The starting design is a nanobody of 114 residues, posed against the stress-response A/B barrel domain-containing protein from Litoribrevibacter. Both chains are numbered sequentially from their first residue, so the nanobody positions below don't follow an antibody numbering scheme.

Target sequence: MKKLMLILVMSCFGAGCANWPEASNQALNQTSVERAPKEEMKGRVQHVVLIWFKSDVSEQYIKKVTDETKQLTHIPGVITVNAGQAIPSDRPMVDDSFDLGVTMTFDSVADMKAYVNHPEHKAFLKRYIMGKVEKLSIFDFQ

Starting nanobody sequence: QVQLVESGGGLVQAGGSLRLSCAASGSIGSIFEMGWYRQAPGKQRELVAAIDFLGDITYADSVKGRFTLSRDNAKNTVYLQMNSLKPEDTAVYYCNVLSRGGYWGQGTQVTVSS

Backbone model:
């Protein structure tokens, strides 16, 4: 798994210590890793999408779209993506009638709006969503 | 409540043109997609053309180059210019609006005679 990670640089090589030649005045990307503040969950935007597909759309197609939805995590500003089908329920208050549920998180409303306008998101909509959807419900909160 | 007002259908000879109009009014909210579907007798309803909230238009392959969808954002209205009409374009044409709910017009008949 490749993530953008902080690179820890080993310290001190010989500058002012033993006779190690410091081969370069590349001294010294000493990356000072200050401890980042712990991320507060209350500030993140939750973007929830419930999708009802048109009746001629197959279950196999819906599962394919579910898998492709997870790839949206590669769009800048998207922190998490989760996607899946409704869990059947006997509880009358539970709406289990949707075909695909999606949750995404962002650091800010601005990041969510940038996602909405992003070319890769537009391409996803055109490829998988346009003309396929009967009903759509979106809920955003933080 | 959303109301859809459709107009512009009718009878036309093959090779002719028609222009459909659909105006959406009421508590519409943000429109995700707006456009036209059609249903010929004995067939499933199919997409003809739709425009999304980013202004991108999708056409069915069978109408590309002959039909043009346009939108008047100030009036929440879409227009379907149908040129070079063929008998196989005969159908009931339905306006469809996808916003926070899904809404259908009552349909307008288009009949293309040979």
């Amino acid at each position: 798994m490749k993530k953008l990670m902080l690179i820890l640089v080993m310290s001190c090589f010989g500058a002012g210590c033993a006779n190690w030649p410091e081969a370069s005045n590349q001294a010294l990307n000493q990356t000072s890793v200050e401890r980042a503040p712990k991320e507060e969950m209350k500030g993140r935007v939750q973007h929830v999408v419930l999708i009802w597909f048109k009746s001629d759309v197959s279950e196999q197609y819906i599962k394919k779209v579910t898998d492709e939805t997870k790839q949206l995590t590669h769009i800048p500003g998207v922190i998490t993506v989760n996607a899946g089908q409704a869990i059947p329920s006997d509880r009358p208050m539970v709406d289990d009638s949707f075909d695909l549920g999606v949750t995404m998180t962002f650091d800010s409303v601005a990041d969510m709006k940038a996602y909405v306008n992003h070319p890769e998101h537009k391409a996803f909509l055109k490829r998988y969503i346009m003309g396929k959807v009967e009903k759509l419900s979106i809920f955003d909160f933080q | 409540q959303v109301q859809l007002v459709e107009s512009g259908g009718g009878l036309v000879q093959a090779g002719g043109s028609l222009r459909l109009s659909c105006a959406a009014s009421g508590s519409i909210g943000s429109i995700f997609e707006m456009g036209w579907y059609r249903q010929a007798p004995g067939k499933q309803r199919e997409l003809v053309a739709a425009i999304d909230f980013l202004g991108d238009i999708t056409y069915a392959d069978s109408v590309k180059g002959r039909f043009t969808l346009s939108r008047d954002n100030a009036k929440n209205t879409v227009y379907l210019q149908m040129n070079s009409l063929k008998p196989e374009d005969t159908a009931v044409y339905y306006c469809n609006v996808l916003s926070r709910g899904g809404y259908w017009g009552q349909g307008t008949q288009v009949t293309v005679s040979s």

All three CDR loops of the nanobody touch the target. In CDR1, Phe32 rests on the target's Leu125 and Ile129, and Glu33 lies against its Met130. In CDR2, Asp52 also contacts Met130, while Phe53 sits on Leu125 and Leu54 on Lys122. In CDR3, Leu98 covers Val133 and Lys135. Two framework residues help: Tyr37 lies against Lys54, and Trp104 hydrogen-bonds to Glu134. The target surface is therefore a mixture of greasy side chains and lysines, with one acidic residue at the edge. Every structure and every verdict here is a prediction model's opinion of the interface, not a laboratory measurement.

The first mutant carries one replacement in CDR1, glutamate 33 to glutamine. It ranks far lower than the parent sequence, which stays unchanged. Glu33 lies against the target's Met130; with Gln33 the model finds no placement it trusts, so there are no new contacts to read. The two side chains are nearly the same size and both polar, so the lost negative charge is the likeliest reason.

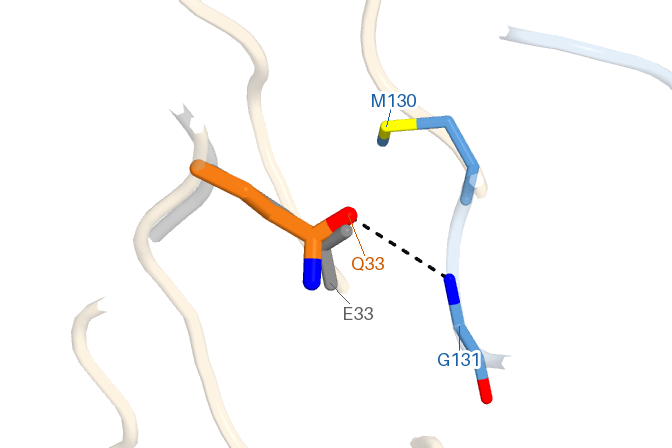
Glutamate 33 to glutamine, with the old side chain in gray, the new one in orange, and the target's Met130 and Gly131 in blue. These views use one predicted model apiece and draw its polar contacts as dashes; the text counts only contacts that most of the models share.

The next mutant changes CDR3, glycine 102 to arginine. It is predicted to bind more weakly, and the parent sequence is kept. Gly102 only grazes the target's Glu134. Arginine could in principle pair with that acid, yet the predicted pose becomes unreliable. Perhaps so long a side chain is hard to fit where there was almost none.

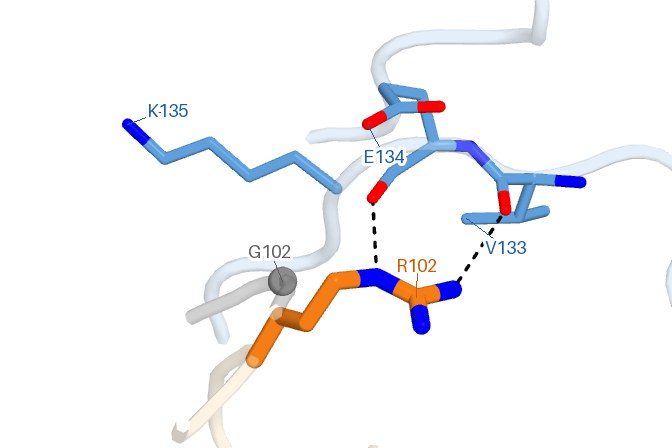
Glycine 102 to arginine, shown with the target's Val133, Glu134 and Lys135.

In CDR1, the replacement is phenylalanine 32 to glutamine. This mutant is expected to reduce affinity, so the parent sequence stands. Phe32 covers the target's Leu125 and Ile129, two purely hydrophobic side chains. Gln32 leaves the model without a dependable pose, plausibly because a polar amide is a poor partner for that greasy pair.

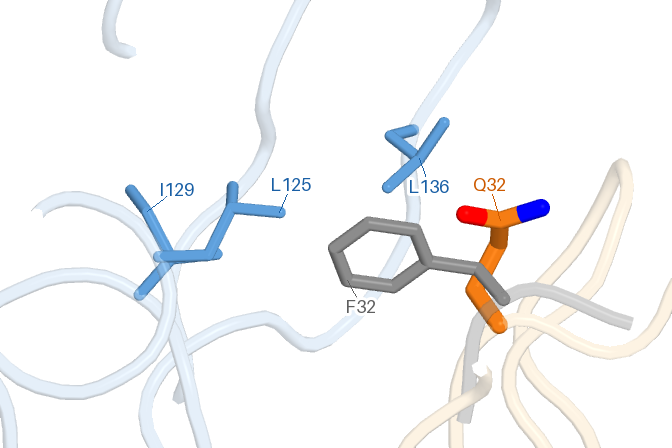
Phenylalanine 32 to glutamine, shown with the target's Leu125, Ile129 and Leu136.

Position 102 now receives the other long basic residue, glycine 102 to lysine. The replacement is computed to be strongly unfavorable, and the parent sequence is retained. Gly102's light touch on the target's Glu134 gives way to an interface the model cannot place with confidence. Positive charge near the target's Lys54 and Lys135 may contribute, though without a trusted pose this remains a guess.

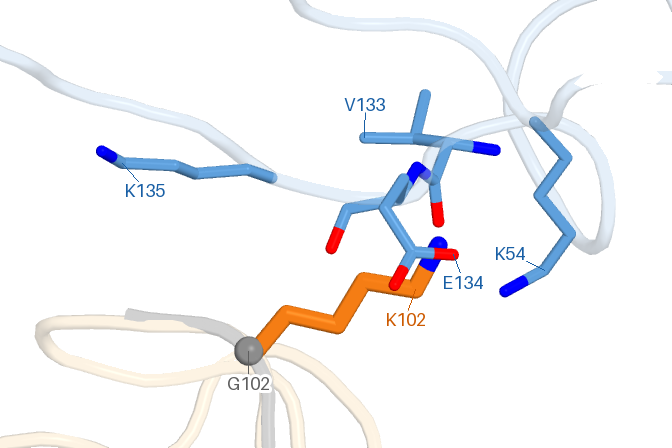
Glycine 102 to lysine, laid onto the earlier design's pose, with the target's Lys54, Val133, Glu134 and Lys135.

Two replacements come together in the following mutant: leucine 98 to glycine and glycine 102 to arginine. It ranks lower than the parent sequence, which is not altered. Leu98 covers the target's Val133 and Lys135, and Gly98 has no side chain to do so. That loss could well hurt, but arginine 102 is unfavorable by itself here, so the pair cannot show how much the leucine matters.

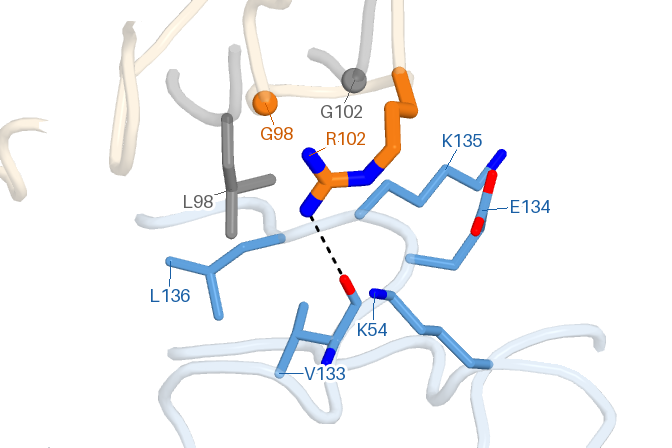
Leucine 98 to glycine and glycine 102 to arginine, shown with the target's Lys54, Val133, Glu134, Lys135 and Leu136.

In CDR2, the replacement is threonine 58 to methionine. This mutant is predicted to bind more tightly and becomes the new parent sequence. Thr58 merely brushes the target's Met130, whereas Met58 lies firmly against it. The likely gain is hydrophobic contact between two long, flexible side chains.

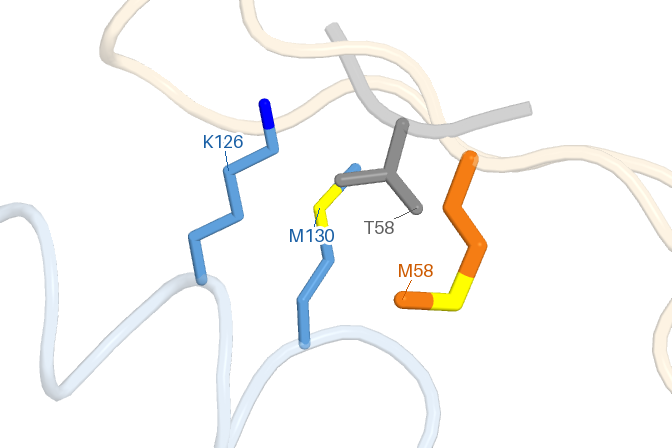
Threonine 58 to methionine, shown with the target's Lys126 and Met130.

With Met58 in place, glycine 102 to arginine is tried on the new parent sequence. The mutant ranks far lower and is set aside. Gly102 touches the target's Glu134 and Lys135 only lightly, and Arg102 again yields no pose worth trusting. The added methionine evidently doesn't make the arginine acceptable; the contacts don't say why.

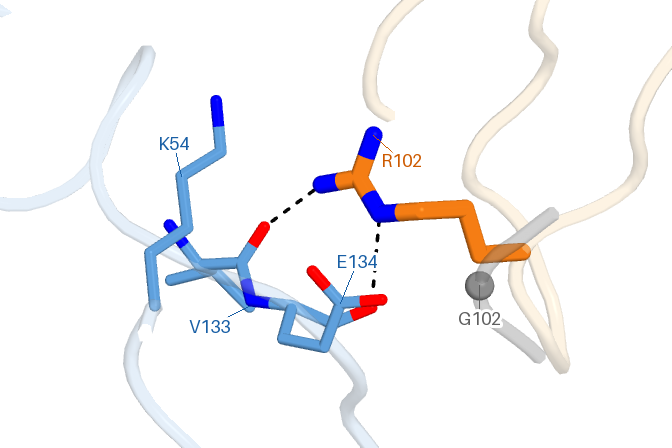
Glycine 102 to arginine in the Met58 background, shown with the target's Lys54, Val133 and Glu134.

Arginine 100 to tyrosine is the next CDR3 replacement. It is computed to be unfavorable, and the parent sequence remains in use. Arg100 makes slight contact with the target's Leu136, while Tyr100 grazes Lys135, Leu136, Ser137 and Phe139. More neighbors are touched, but none firmly, and these contacts alone don't explain the weaker prediction.

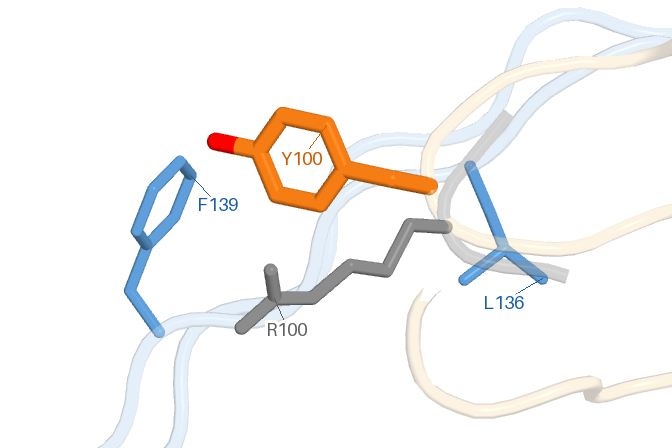
Arginine 100 to tyrosine, shown with the target's Leu136 and Phe139.

Back in CDR2, aspartate 52 is replaced by leucine. The mutant is expected to reduce affinity greatly, so the parent sequence is kept. Asp52 sits against the target's Met130, where a hydrophobic leucine might look like an improvement. Instead, the model loses confidence in the pose. Losing the negative charge may matter, but the recorded contact with methionine doesn't demonstrate it.

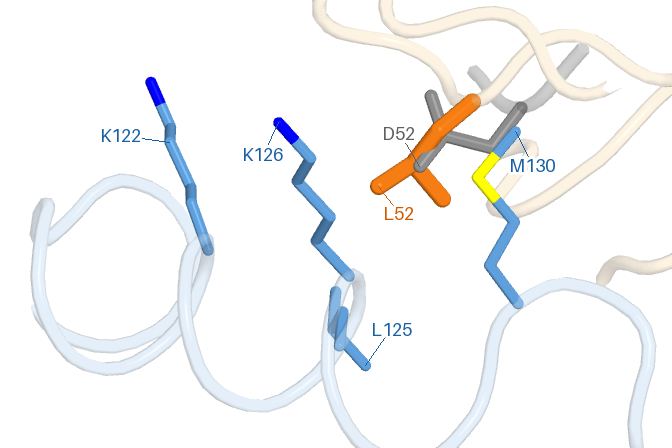
Aspartate 52 to leucine, shown with the target's Lys122, Leu125, Lys126 and Met130.

A double mutant combines serine 99 to isoleucine with glycine 102 to arginine. It ranks higher and becomes the parent sequence. Ile99 only grazes the target's Leu136, just as Ser99 does. Arg102, however, now lies against Lys54 and Glu134, hydrogen-bonds to the backbone of Val133, and shares a backbone-to-backbone hydrogen bond with Glu134. These contacts outweigh, in the prediction, its like charge near Lys54 and the loss of Leu98's contact with Lys135. Since arginine 102 without isoleucine 99 is unfavorable, the benefit belongs to the combination; isoleucine 99 alone is untested.

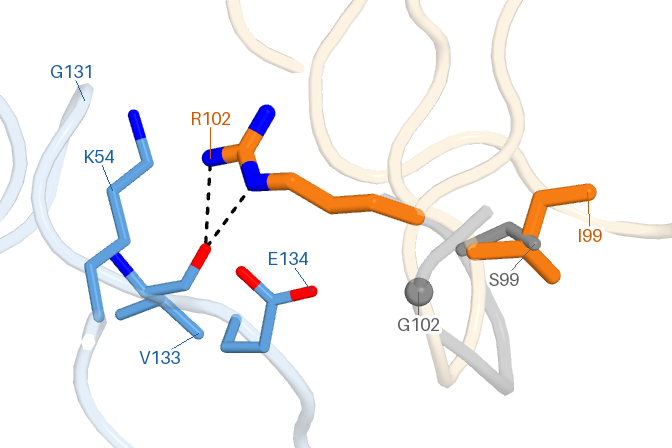
Serine 99 to isoleucine and glycine 102 to arginine, shown with the target's Lys54, Gly131, Val133 and Glu134.

Serine 30 to phenylalanine, in CDR1, is the replacement in this mutant. It is predicted to bind far more weakly, and the parent sequence doesn't change. Ser30 has no steady contact with the target, and with Phe30 no reliable pose emerges. The contacts offer no explanation; a bulky aromatic may simply disturb the loop.

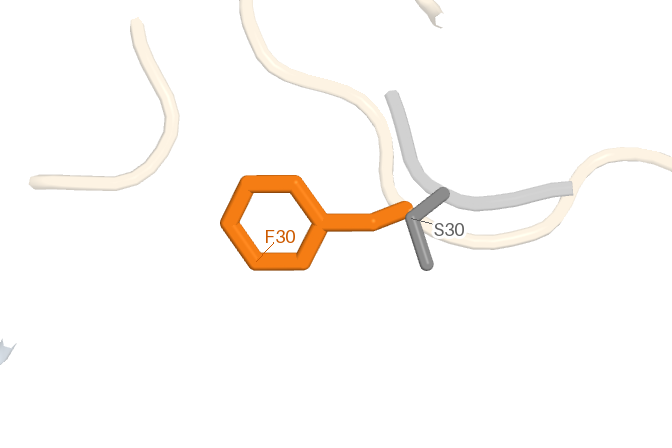
Serine 30 to phenylalanine, with no target residue close enough to be drawn.

Next, CDR3 takes glycine 101 to glutamate. This replacement is computed to be favorable, and the mutant is carried forward as the parent sequence. Gly101 barely meets the target's Glu134 and Lys135, while Glu101 rests against Lys135. Opposite charges probably help, although no salt bridge is predicted.

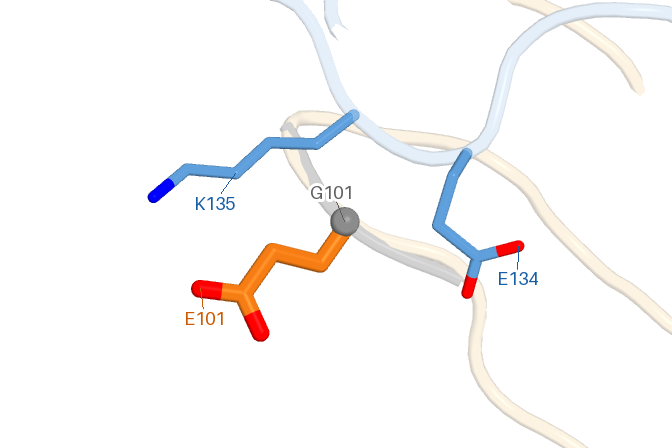
Glycine 101 to glutamate, shown with the target's Glu134 and Lys135.

Arginine 102 to serine is then tested in that background. The mutant ranks about level with the parent sequence, so the arginine stays. Ser102 gives up the hydrogen bond to Val133's backbone, but hydrogen-bonds to Lys54 and to the backbone of Glu134, and keeps the backbone-to-backbone bond with Glu134. A small polar side chain that adds no positive charge beside Lys54 seems to compensate for the lost reach.

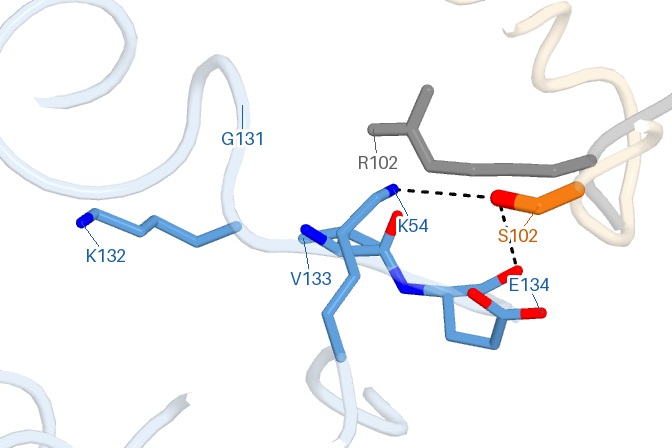
Arginine 102 to serine, shown with the target's Lys54, Gly131, Lys132, Val133 and Glu134.

Glutamate 33 to glutamine returns, now in the improved parent sequence. It ranks far lower and is not adopted. Here Glu33 hydrogen-bonds to the backbone of the target's Gly131; with Gln33 the pose is no longer trustworthy. Glutamine can also hydrogen-bond, so the missing negative charge is again the most plausible difference.

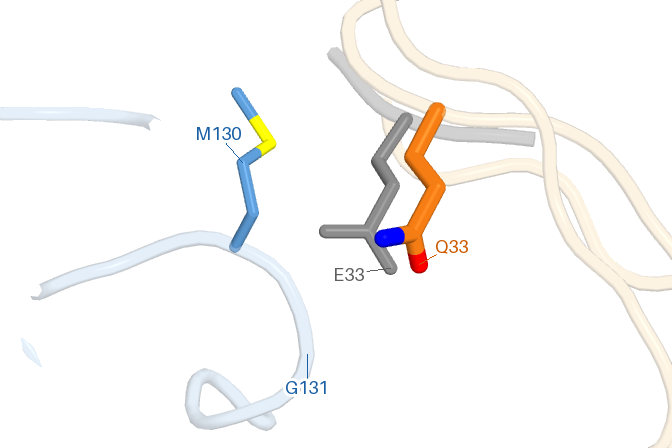
Glutamate 33 to glutamine in the later background, shown with the target's Met130 and Gly131.

Two replacements are combined next, aspartate 56 to tyrosine and arginine 100 to tryptophan. The mutant is expected to reduce affinity severely, and the parent sequence is preserved. Asp56 forms a salt bridge with the target's Lys122 and also contacts Lys126; Arg100 shares a backbone-to-backbone hydrogen bond with Leu136. Neither partner is confidently placed in the mutant. An uncharged tyrosine cannot replace the salt bridge, but the two effects aren't separated.

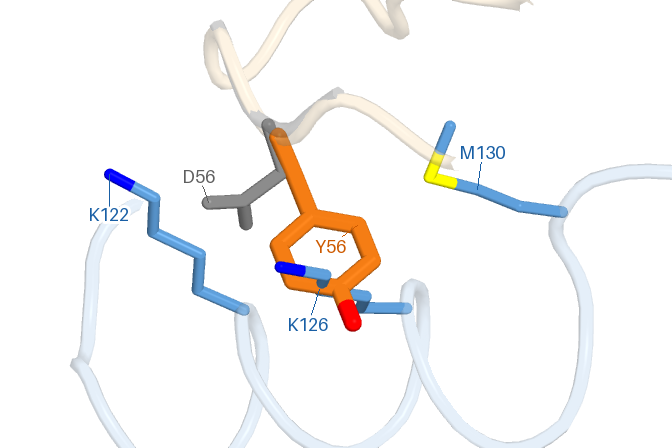
Aspartate 56 to tyrosine, laid onto the earlier design's pose, with the target's Lys122, Lys126 and Met130.

Another double mutant pairs aspartate 52 to lysine with leucine 98 to isoleucine. It is computed to be highly unfavorable, leaving the parent sequence as it was. Asp52 contacts the target's Met130, and Leu98 covers Val133 and Leu136; the mutant has no dependable pose. Reversing the charge at 52, on a surface rich in lysines, is a plausible cause, but isoleucine 98 isn't tested separately.

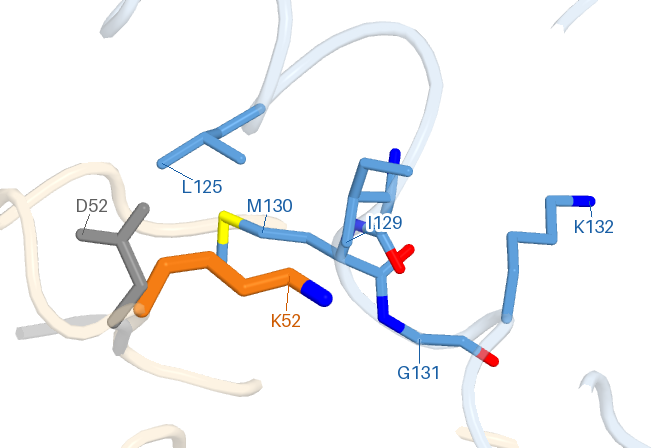
Aspartate 52 to lysine, laid onto the earlier design's pose, with the target's Leu125, Ile129, Met130, Gly131 and Lys132.

At position 102, arginine is replaced by phenylalanine. This mutant is predicted to bind more weakly, so the arginine remains. Phe102 still lies against the target's Lys54 and Glu134, but every hydrogen bond made by Arg102 is gone. A nonpolar ring appears ill suited to these two charged neighbors.

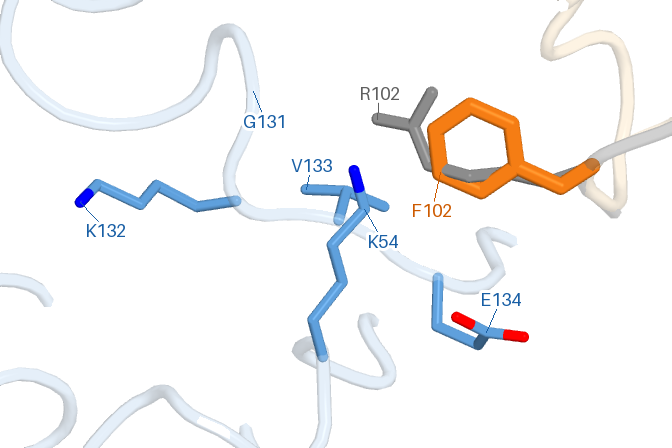
Arginine 102 to phenylalanine, shown with the target's Lys54, Gly131, Lys132, Val133 and Glu134.

The last mutant carries phenylalanine 32 to leucine. It ranks far lower, and the parent sequence holds. Phe32 covers the target's Ile129 and Leu136; Leu32 keeps only Leu136. Nearby, Phe53 loses Val116, Leu98 loses Leu136, and Asp56 shifts its salt bridge from Lys122 to Lys126. Leucine is hydrophobic too, so the smaller, non-aromatic side chain probably covers too little surface.

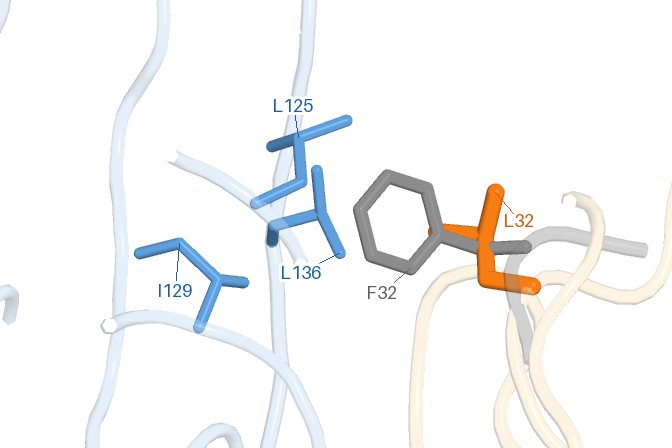
Phenylalanine 32 to leucine, shown with the target's Leu125, Ile129 and Leu136.

The best design overall is therefore the parent sequence carrying methionine 58, isoleucine 99, glutamate 101 and arginine 102. It ranks far higher than the starting nanobody, with a confidently predicted interface.

Final nanobody sequence: QVQLVESGGGLVQAGGSLRLSCAASGSIGSIFEMGWYRQAPGKQRELVAAIDFLGDIMYADSVKGRFTLSRDNAKNTVYLQMNSLKPEDTAVYYCNVLIRERYWGQGTQVTVSS

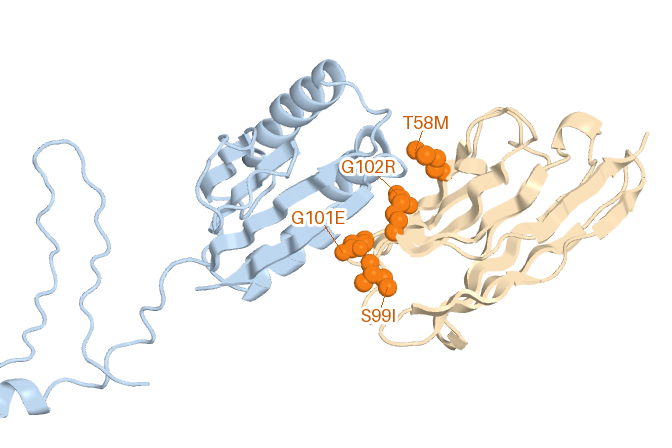
The whole final complex, with the target in pale blue, the binder in pale orange, and the side chains that differ from the start as orange spheres.

What does this target want from a binder? The predictions favor a large aromatic at binder position 32, over the target's Ile129 and Leu136; glutamine and leucine both fall short. At 58, methionine suits the target's Met130 better than threonine does. Leu98, Phe53 and Leu54 complete the greasy contacts, though 98 is changed only alongside other positions, and 53 and 54 are never varied.

Acidic side chains suit the lysine-rich surroundings. Glutamate is favored at 33, where glutamine fails in two backgrounds, and at 101, beside Lys135. Aspartate is favored at 52, where leucine fails alone and lysine fails in a pair. Asp56, with its salt bridge to Lys122, looks worth keeping, though its only replacement comes with a second change.

Position 102 depends on context. Arginine is favored only alongside isoleucine 99, serine then does about as well, and phenylalanine does worse. Hydrogen bonding around Lys54 and Glu134 seems to be what counts there. The predictions also advise against tyrosine at 100 and phenylalanine at 30, even though the contacts don't explain either result. Whether the final design truly binds remains a question for experiment.